Scientist: The target is a helix-turn-helix protein from Chitinophaga, possibly just one domain of it: MKKEKDKPNTLFNLHEVYSKMASIFREKVCEDCNWSQPTFYRKMRTKVPINRREKGRDYLSLAEERRIIEIKDEMNDTFVKTLDRCCR

The starting minibinder is: FLSALSSSSFSSPAEALLAGFQLEQALEDLRRRARRNGSLTKEEKKIRREIKRIARKVARDFVKNNSDEEAGNSVASARDLVKFMEDIVIKNN

Predicted complex (target, then binder):
């Protein structure tokens, strides 16, 4: 019996890479903000208050928002560096 | 997430590339913690050692499955990926 296995093609591999990025972002945000996954999704659905005095404890704090933006920048920088060094 | 990487196989370009990304991200996070706190804790040093161990595993697994030639549709070359992993192992920050 011939043992040679078919390998996933370039499209499959790149789709896997970009598909996983969303979950990695979510995991990092949850870790740094000390959130559960359900909390992450609940926070995603919380609208930005029009009035800063509006009641609602689920909107993003300034600290959380700042950290999330930092995570985005850090992930983008690392991802670009990884692609530049590993992909030609 | 490191425990999941520790138990994984890294034979495909996607798996190896994602592992490289996650390992570098974790190493940079440790670097930022050291700058902020002056040094790494004993637990953080253990994490750094685990990152390096996994990097060696990623390089080994990928080379084993892609060592002699590209299929023409490769996302990452074995040479470049091995070099990337070697740099992770050598970094002492």
């Amino acid at each position: 019996m011939k043992k040679e296995k078919d390998k996933p093609n370039t499209l499959f591999n790149l789709h896997e890479v970009y598909s996983k990025m969303a979950s990695i972002f979510r995991e990092k945000v949850c870790e740094d903000c000390n959130w559960s996954q359900p909390t992450f999704y609940r926070k995603m659905r919380t609208k930005v208050p029009i009035n800063r005095r509006e009641k609602g404890r689920d909107y993003l704090s300034l600290a959380e928002e700042r950290r999330i933006i930092e995570i985005k920048d850090e992930m983008n920088d690392t991802f670009v560096k990884t692609l530049d060094r590993c992909c030609r | 997430f490191l425990s999941a990487l520790s138990s994984s196989s890294f034979s495909s370009p996607a798996e190896a590339l994602l592992a490289g990304f996650q390992l570098e991200q974790a190493l940079e996070d440790l670097r930022r913690r050291a700058r902020r706190n002056g040094s790494l804790t004993k637990e953080e040093k253990k994490i750094r050692r685990e990152i390096k161990r996994i990097a060696r595993k990623v390089a080994r697994d990928f080379v084993k499955n892609n060592s002699d030639e590209e299929a023409g549709n490769s996302v990452a070359s074995a040479r470049d990926l091995v070099k990337f992993m070697e740099d992770i192992v050598i970094k002492n920050n």

Colleague: All structures and outcomes here are computed, not measured in experiments.

Scientist: Quick sanity check on the binder mutations Q25L and S74G: predicted gain, loss, or wash?

Colleague: Gain, so both carry forward. In the binder's second helix, Gln25 rests against target Thr78, while Leu25 also reaches Met75, plausibly a better match for a hydrophobic side chain. Loop residue 74 only grazes the target either way. This round can't divide the credit.

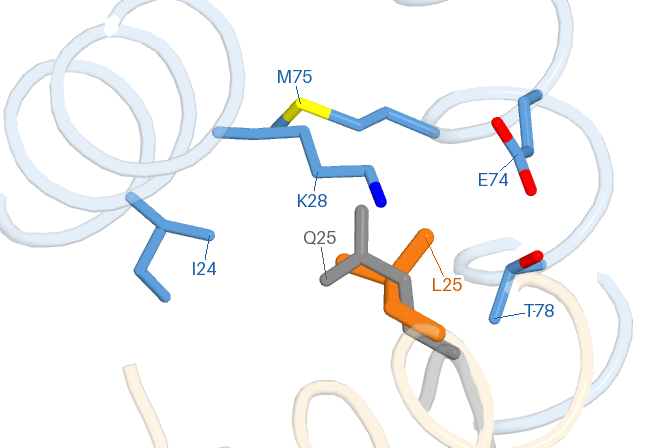
Q25L near target Met75 and Thr78, with the old side chain gray, the new one orange and target residues blue. In every panel, a dashed line is a polar contact in that particular model; the text follows the consensus of the predictions, so the two can differ.

Scientist: What's your best estimate for L17Q with V75T: stronger, weaker or preserved binding?

Colleague: Much weaker, by this estimate. Binder Leu17 nestles among target Val17, Thr82, Leu83, Cys86 and Cys87, and the binder's loop residue Val75 meets Asn13 and Leu14. The variant has no reliable pose, perhaps because both mutations bring polar groups onto largely nonpolar surface.

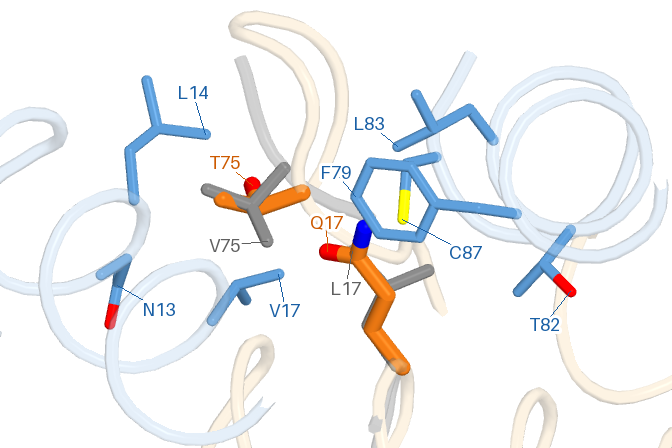
L17Q and V75T with target Leu14, Val17, Leu83 and Cys87.

Scientist: Say whether E24V with R32N raises predicted binding.

Colleague: It doesn't; it lowers it sharply, leaving the pose uncertain. In the second helix, binder Glu24 forms a salt bridge with target Lys81, and binder Arg32 with Glu74. Neither replacement is charged, so losing those pairs may outweigh any relief from Arg32 sitting near the target's positive Lys28 and Arg67.

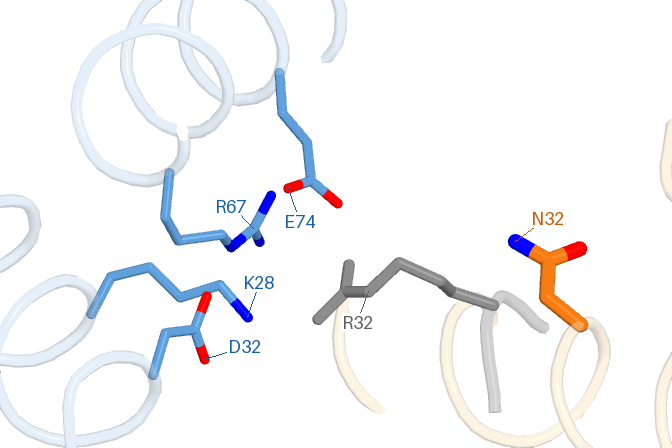
R32N near target Lys28, Arg67 and Glu74, with the variant laid onto the earlier pose.

Scientist: Predict the effect of P13T on complex formation.

Colleague: It's predicted to be about unchanged, and Pro13 stays. This second-helix proline leans on target Asn13, which threonine only brushes. Some contacts elsewhere also go, apparently at little cost.

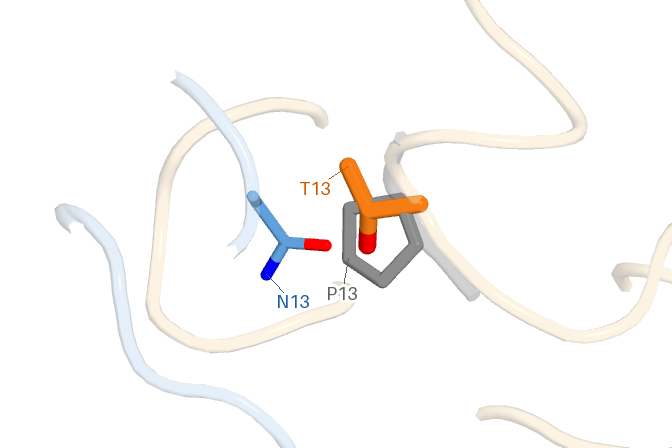
P13T beside target Asn13.

Scientist: I'm deciding whether to order F21L. Should it bind better or worse than the best design so far?

Colleague: Far worse; predicted binding drops. Binder Phe21 reaches from the second helix into a pocket of target Met21, Ile24, Met75, Thr78, Phe79 and Thr82. With leucine, no dependable pose emerges. It is hydrophobic too, but probably lacks the size and flat ring to fill that space.

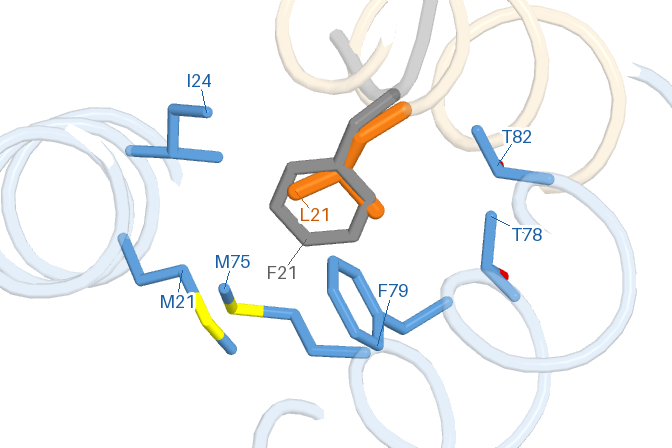
F21L among target Met21, Ile24, Met75 and Phe79.

Scientist: Quick check on A76I: gain, loss, or wash?

Colleague: A predicted gain, and it's kept. The binder's loop residue Ala76 skims target Cys86 and Cys87. Isoleucine also skims Asn13, and neighbouring binder Val75 picks up target Thr10. The branched side chain may settle the loop, though such light contacts explain little.

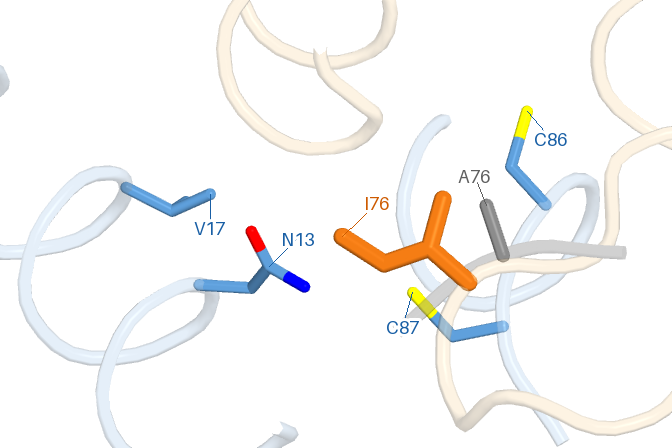
A76I near target Asn13, Cys86 and Cys87.

Scientist: Would you estimate that P13A with F84Y strengthens, weakens or preserves binding?

Colleague: Weakens it greatly, by this estimate. The pose shifts, with binder Ala13 hydrogen-bonding to target Asn13 through the backbone. Phe84, in the binder's fourth helix, lies against target Thr82, Arg85 and Cys86, whereas Tyr84 ends up at Leu14. The added hydroxyl may fit the original site poorly, but the mutation isn't isolated.

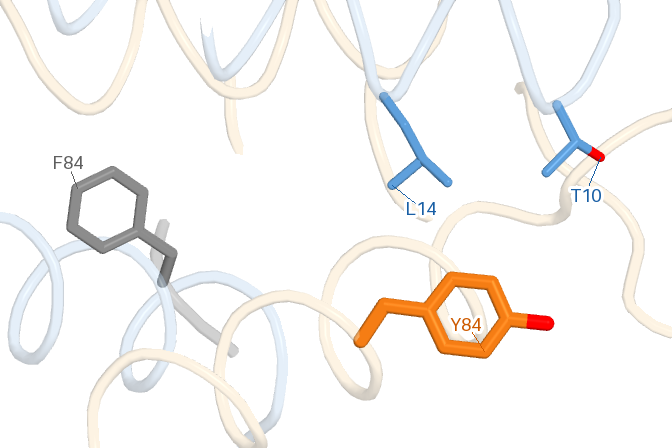
F84Y with target Thr10 and Leu14, the old binder laid onto the new pose.

Scientist: Does N65A raise predicted binding?

Colleague: It doesn't; it falls steeply. Asn65, in the binder's third helix, has a backbone hydrogen bond with target Lys7. Alanine makes no lasting contact, and the pose moves, taking binder Leu17 off target Val17 and Thr82. Asparagine may help position the binder, though that bond seems too little to explain everything.

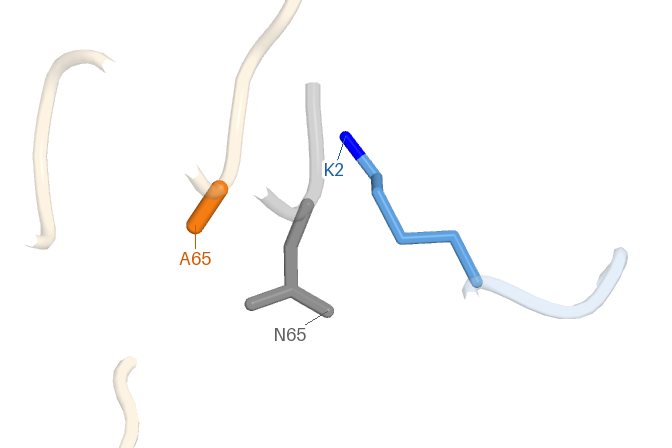
N65A near target Lys2, the old binder laid onto the new pose.

Scientist: What does the reversal L25Q do to complex formation?

Colleague: It's predicted to be disfavoured, so Leu25 stays. Glutamine keeps target Thr78 but loses Met75. Because this mutation comes alone, it shows that leucine contributes in its own right, probably by covering the methionine's nonpolar side chain.

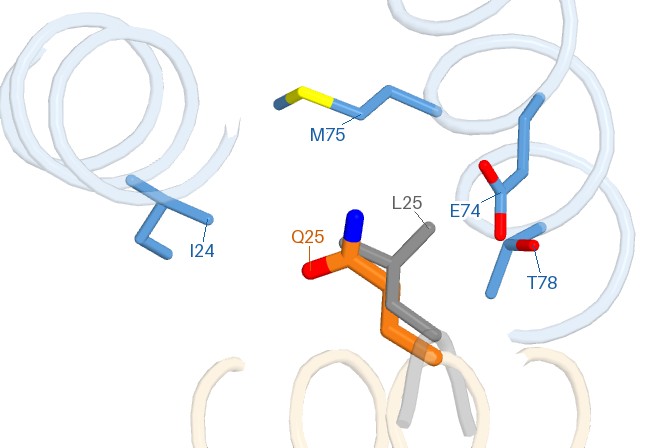
L25Q near target Met75 and Thr78.

Scientist: Suppose I order L18F with N66F. Better or worse binding?

Colleague: Far worse, as modelled, with no trustworthy pose. Leu18, in the binder's second helix, sits against target Val17 and Lys20, while its loop residue Asn66 hardly reaches Lys7. A ring at 18 could crowd a snug fit, but either mutation may be responsible.

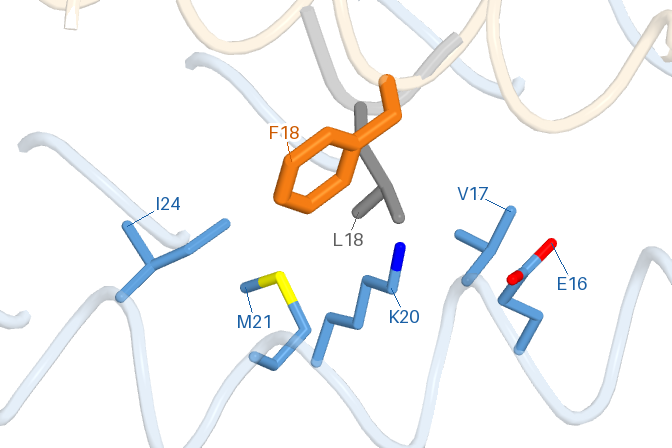
L18F near target Val17, Lys20 and Ile24.

Scientist: P13A with D80N: gain, loss, or wash?

Colleague: A predicted wash, so neither is adopted. Binder Ala13 lets go of target Asn13. In the fourth helix, Asn80 touches target Cys86 just as Asp80 does, suggesting the charge is dispensable. Alanine being tolerated here also points toward F84Y as the earlier problem.

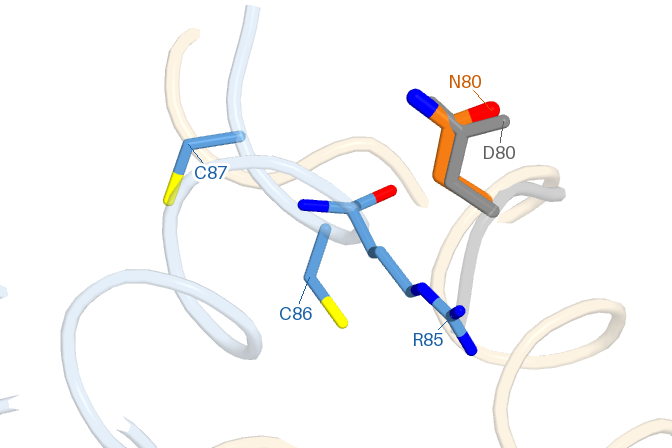
D80N beside target Arg85, Cys86 and Cys87.

Scientist: Your best estimate for V75I with F84L?

Colleague: Binding is preserved, by this estimate, and neither carries forward. Binder Ile75 keeps target Thr10 and Leu14 and adds Asn13, but lacks valine's backbone hydrogen bond with Arg88. Binder Leu84 holds Arg85 and Cys86 while losing Thr82. Both sites seem to accept another nonpolar residue, unless the effects cancel.

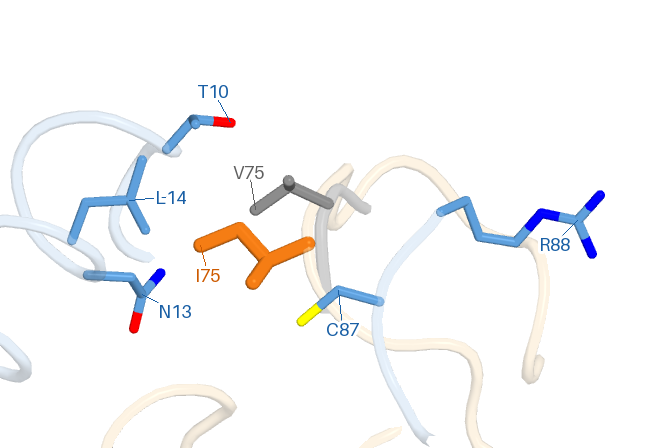
V75I near target Thr10, Asn13, Leu14 and Arg88.

Scientist: Say whether R32F with N65S is expected to raise binding.

Colleague: It isn't; it lowers it greatly. The binder loses its salt bridge to target Glu74 and its hydrogen bond to Lys7, and neither new residue finds a stable partner. The pose shifts much as with N65A, so losing Asn65 could be enough.

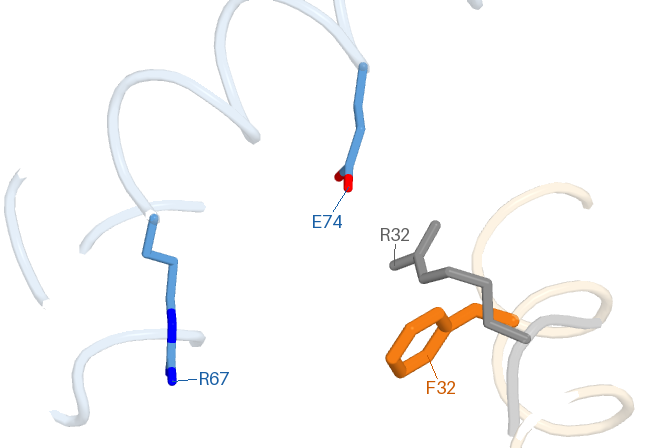
R32F near target Arg67 and Glu74.

Scientist: Predict how L18K with D80A affects complex formation.

Colleague: It's predicted to be strongly disfavoured, with no convincing pose. Lysine would put a positive charge where binder Leu18 meets target Val17 and the already positive Lys20. Alanine also shortens the side chain touching target Cys86, so the blame can't be assigned.

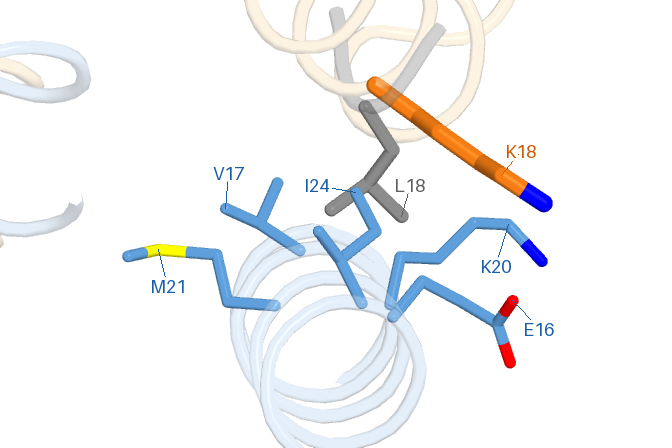
L18K near target Val17 and Lys20.

Scientist: If I order F1S with K83R, should it bind better or worse?

Colleague: Better; predicted binding improves, and both join the best design so far. The binder's terminal Phe1 lies on target Ile24, Glu27 and Lys28, while serine merely grazes Glu27. In the fourth helix, Lys83 and Arg83 alike scarcely touch target Arg85. These contacts don't explain the gain.

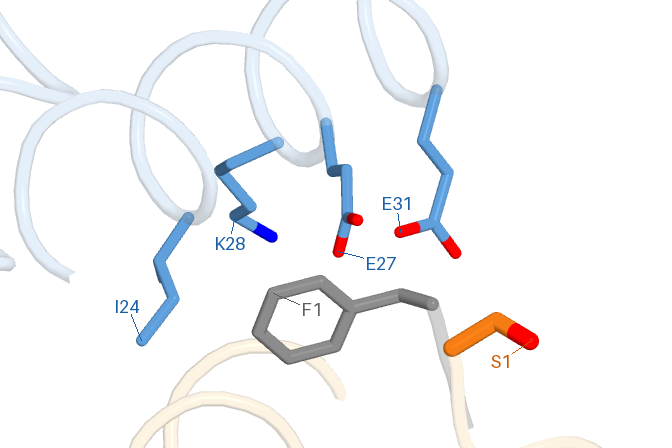
F1S near target Ile24, Glu27 and Lys28.

Scientist: Quick sanity check on A14M with L25M?

Colleague: A large predicted loss. Binder Met25 retains leucine's partners, target Met75 and Thr78. Earlier in that helix, Ala14 fits against target Asn13 and Glu16, but Met14 moves to Val17, and binder Val75 loses Thr10, Leu14 and Arg88. Bulk at 14 may displace the loop, though that isn't isolated.

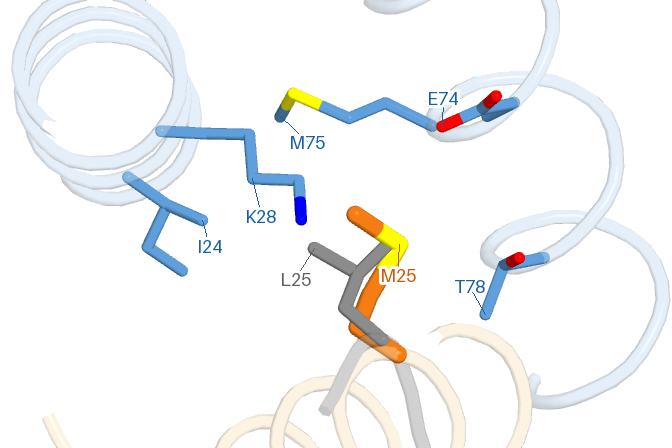
L25M near target Met75 and Thr78.

Scientist: Does L18F with L81I strengthen, weaken or preserve binding?

Colleague: Weakens it severely, by this estimate. Binder Phe18 keeps target Lys20 but trades Val17 for Ile24. In the fourth helix, Ile81 touches target Cys86 as leucine does. Every variant replacing Leu18 fares badly, suggesting its shape matters, although each carries another mutation.

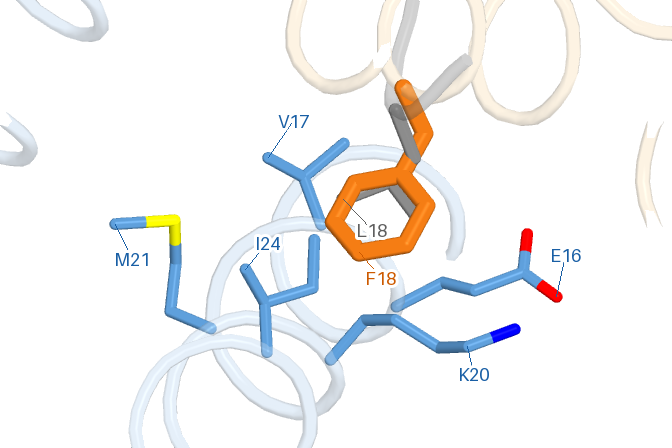
L18F beside target Val17, Lys20 and Ile24.

Scientist: Does E70K with D87N raise computed binding?

Colleague: It doesn't; it lowers it. The binder's loop residue Glu70 just reaches target Lys7, and its fourth-helix Asp87 forms a salt bridge with Arg85. Neither replacement holds a contact. Both mutations remove negative charge near positive target residues, a likely reason for the drop.

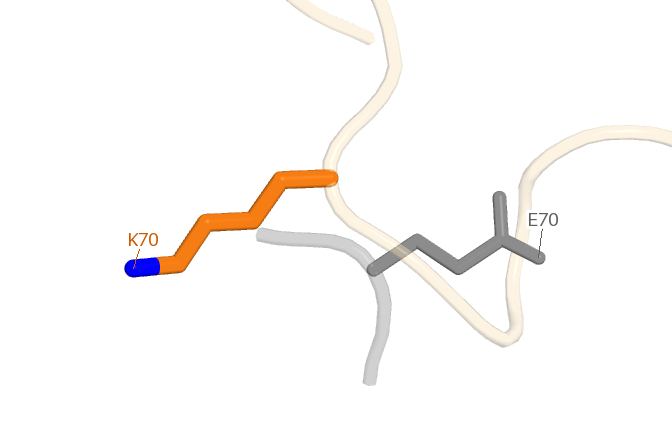
E70K, with the old binder laid onto the new pose and no target residue close enough to draw.

Scientist: And the effect of F21M with R83K on complex formation?

Colleague: It's predicted to be disfavoured. Binder Met21 stays in the pocket, exchanging target Met75 for Thr82, but a flexible chain probably fills it less well than a ring. Binder Lys83 remains at the fringe of target Arg85, and this reversal may also cost something.

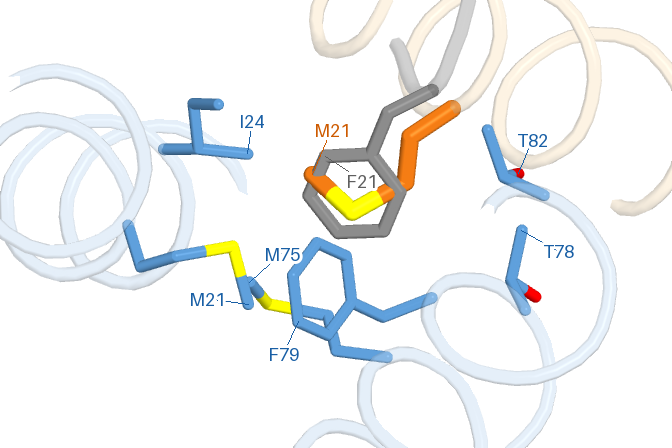
F21M among target Met21, Ile24, Met75, Phe79 and Thr82.

Scientist: Which design comes out best overall?

Colleague: The one carrying F1S, Q25L, S74G, A76I and K83R. It has a confident modelled interface and is predicted to bind far better than the start: SLSALSSSSFSSPAEALLAGFQLELALEDLRRRARRNGSLTKEEKKIRREIKRIARKVARDFVKNNSDEEAGNGVISARDLVRFMEDIVIKNN

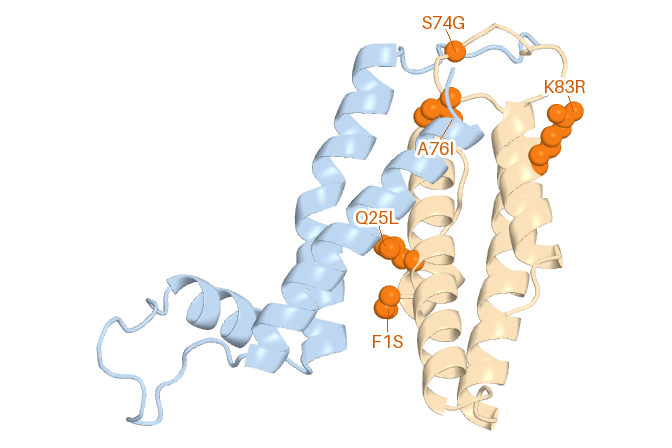
The final complex, target pale blue and binder pale orange, with side chains that differ from the start as orange spheres.

Scientist: So what does this target want from a binder?

Colleague: The predictions favour a hydrophobic face on the binder's second helix: phenylalanine at 21 for the pocket around target Met21 and Phe79, leucines at 17 and 18 against target Val17, and leucine at 25 over Met75. They also favour nonpolar residues at binder positions 75, 76 and 84, and asparagine at 65.

Around that core, they favour keeping binder Arg32 opposite target Glu74 and binder Asp87 opposite Arg85. Single mutations argue against leucine at 21, glutamine at 25 and alanine at 65. Paired mutations warn, less certainly, against polar residues at 17 and 75, bulk at 14, a ring or positive charge at 18, tyrosine at 84, and removing the salt bridges.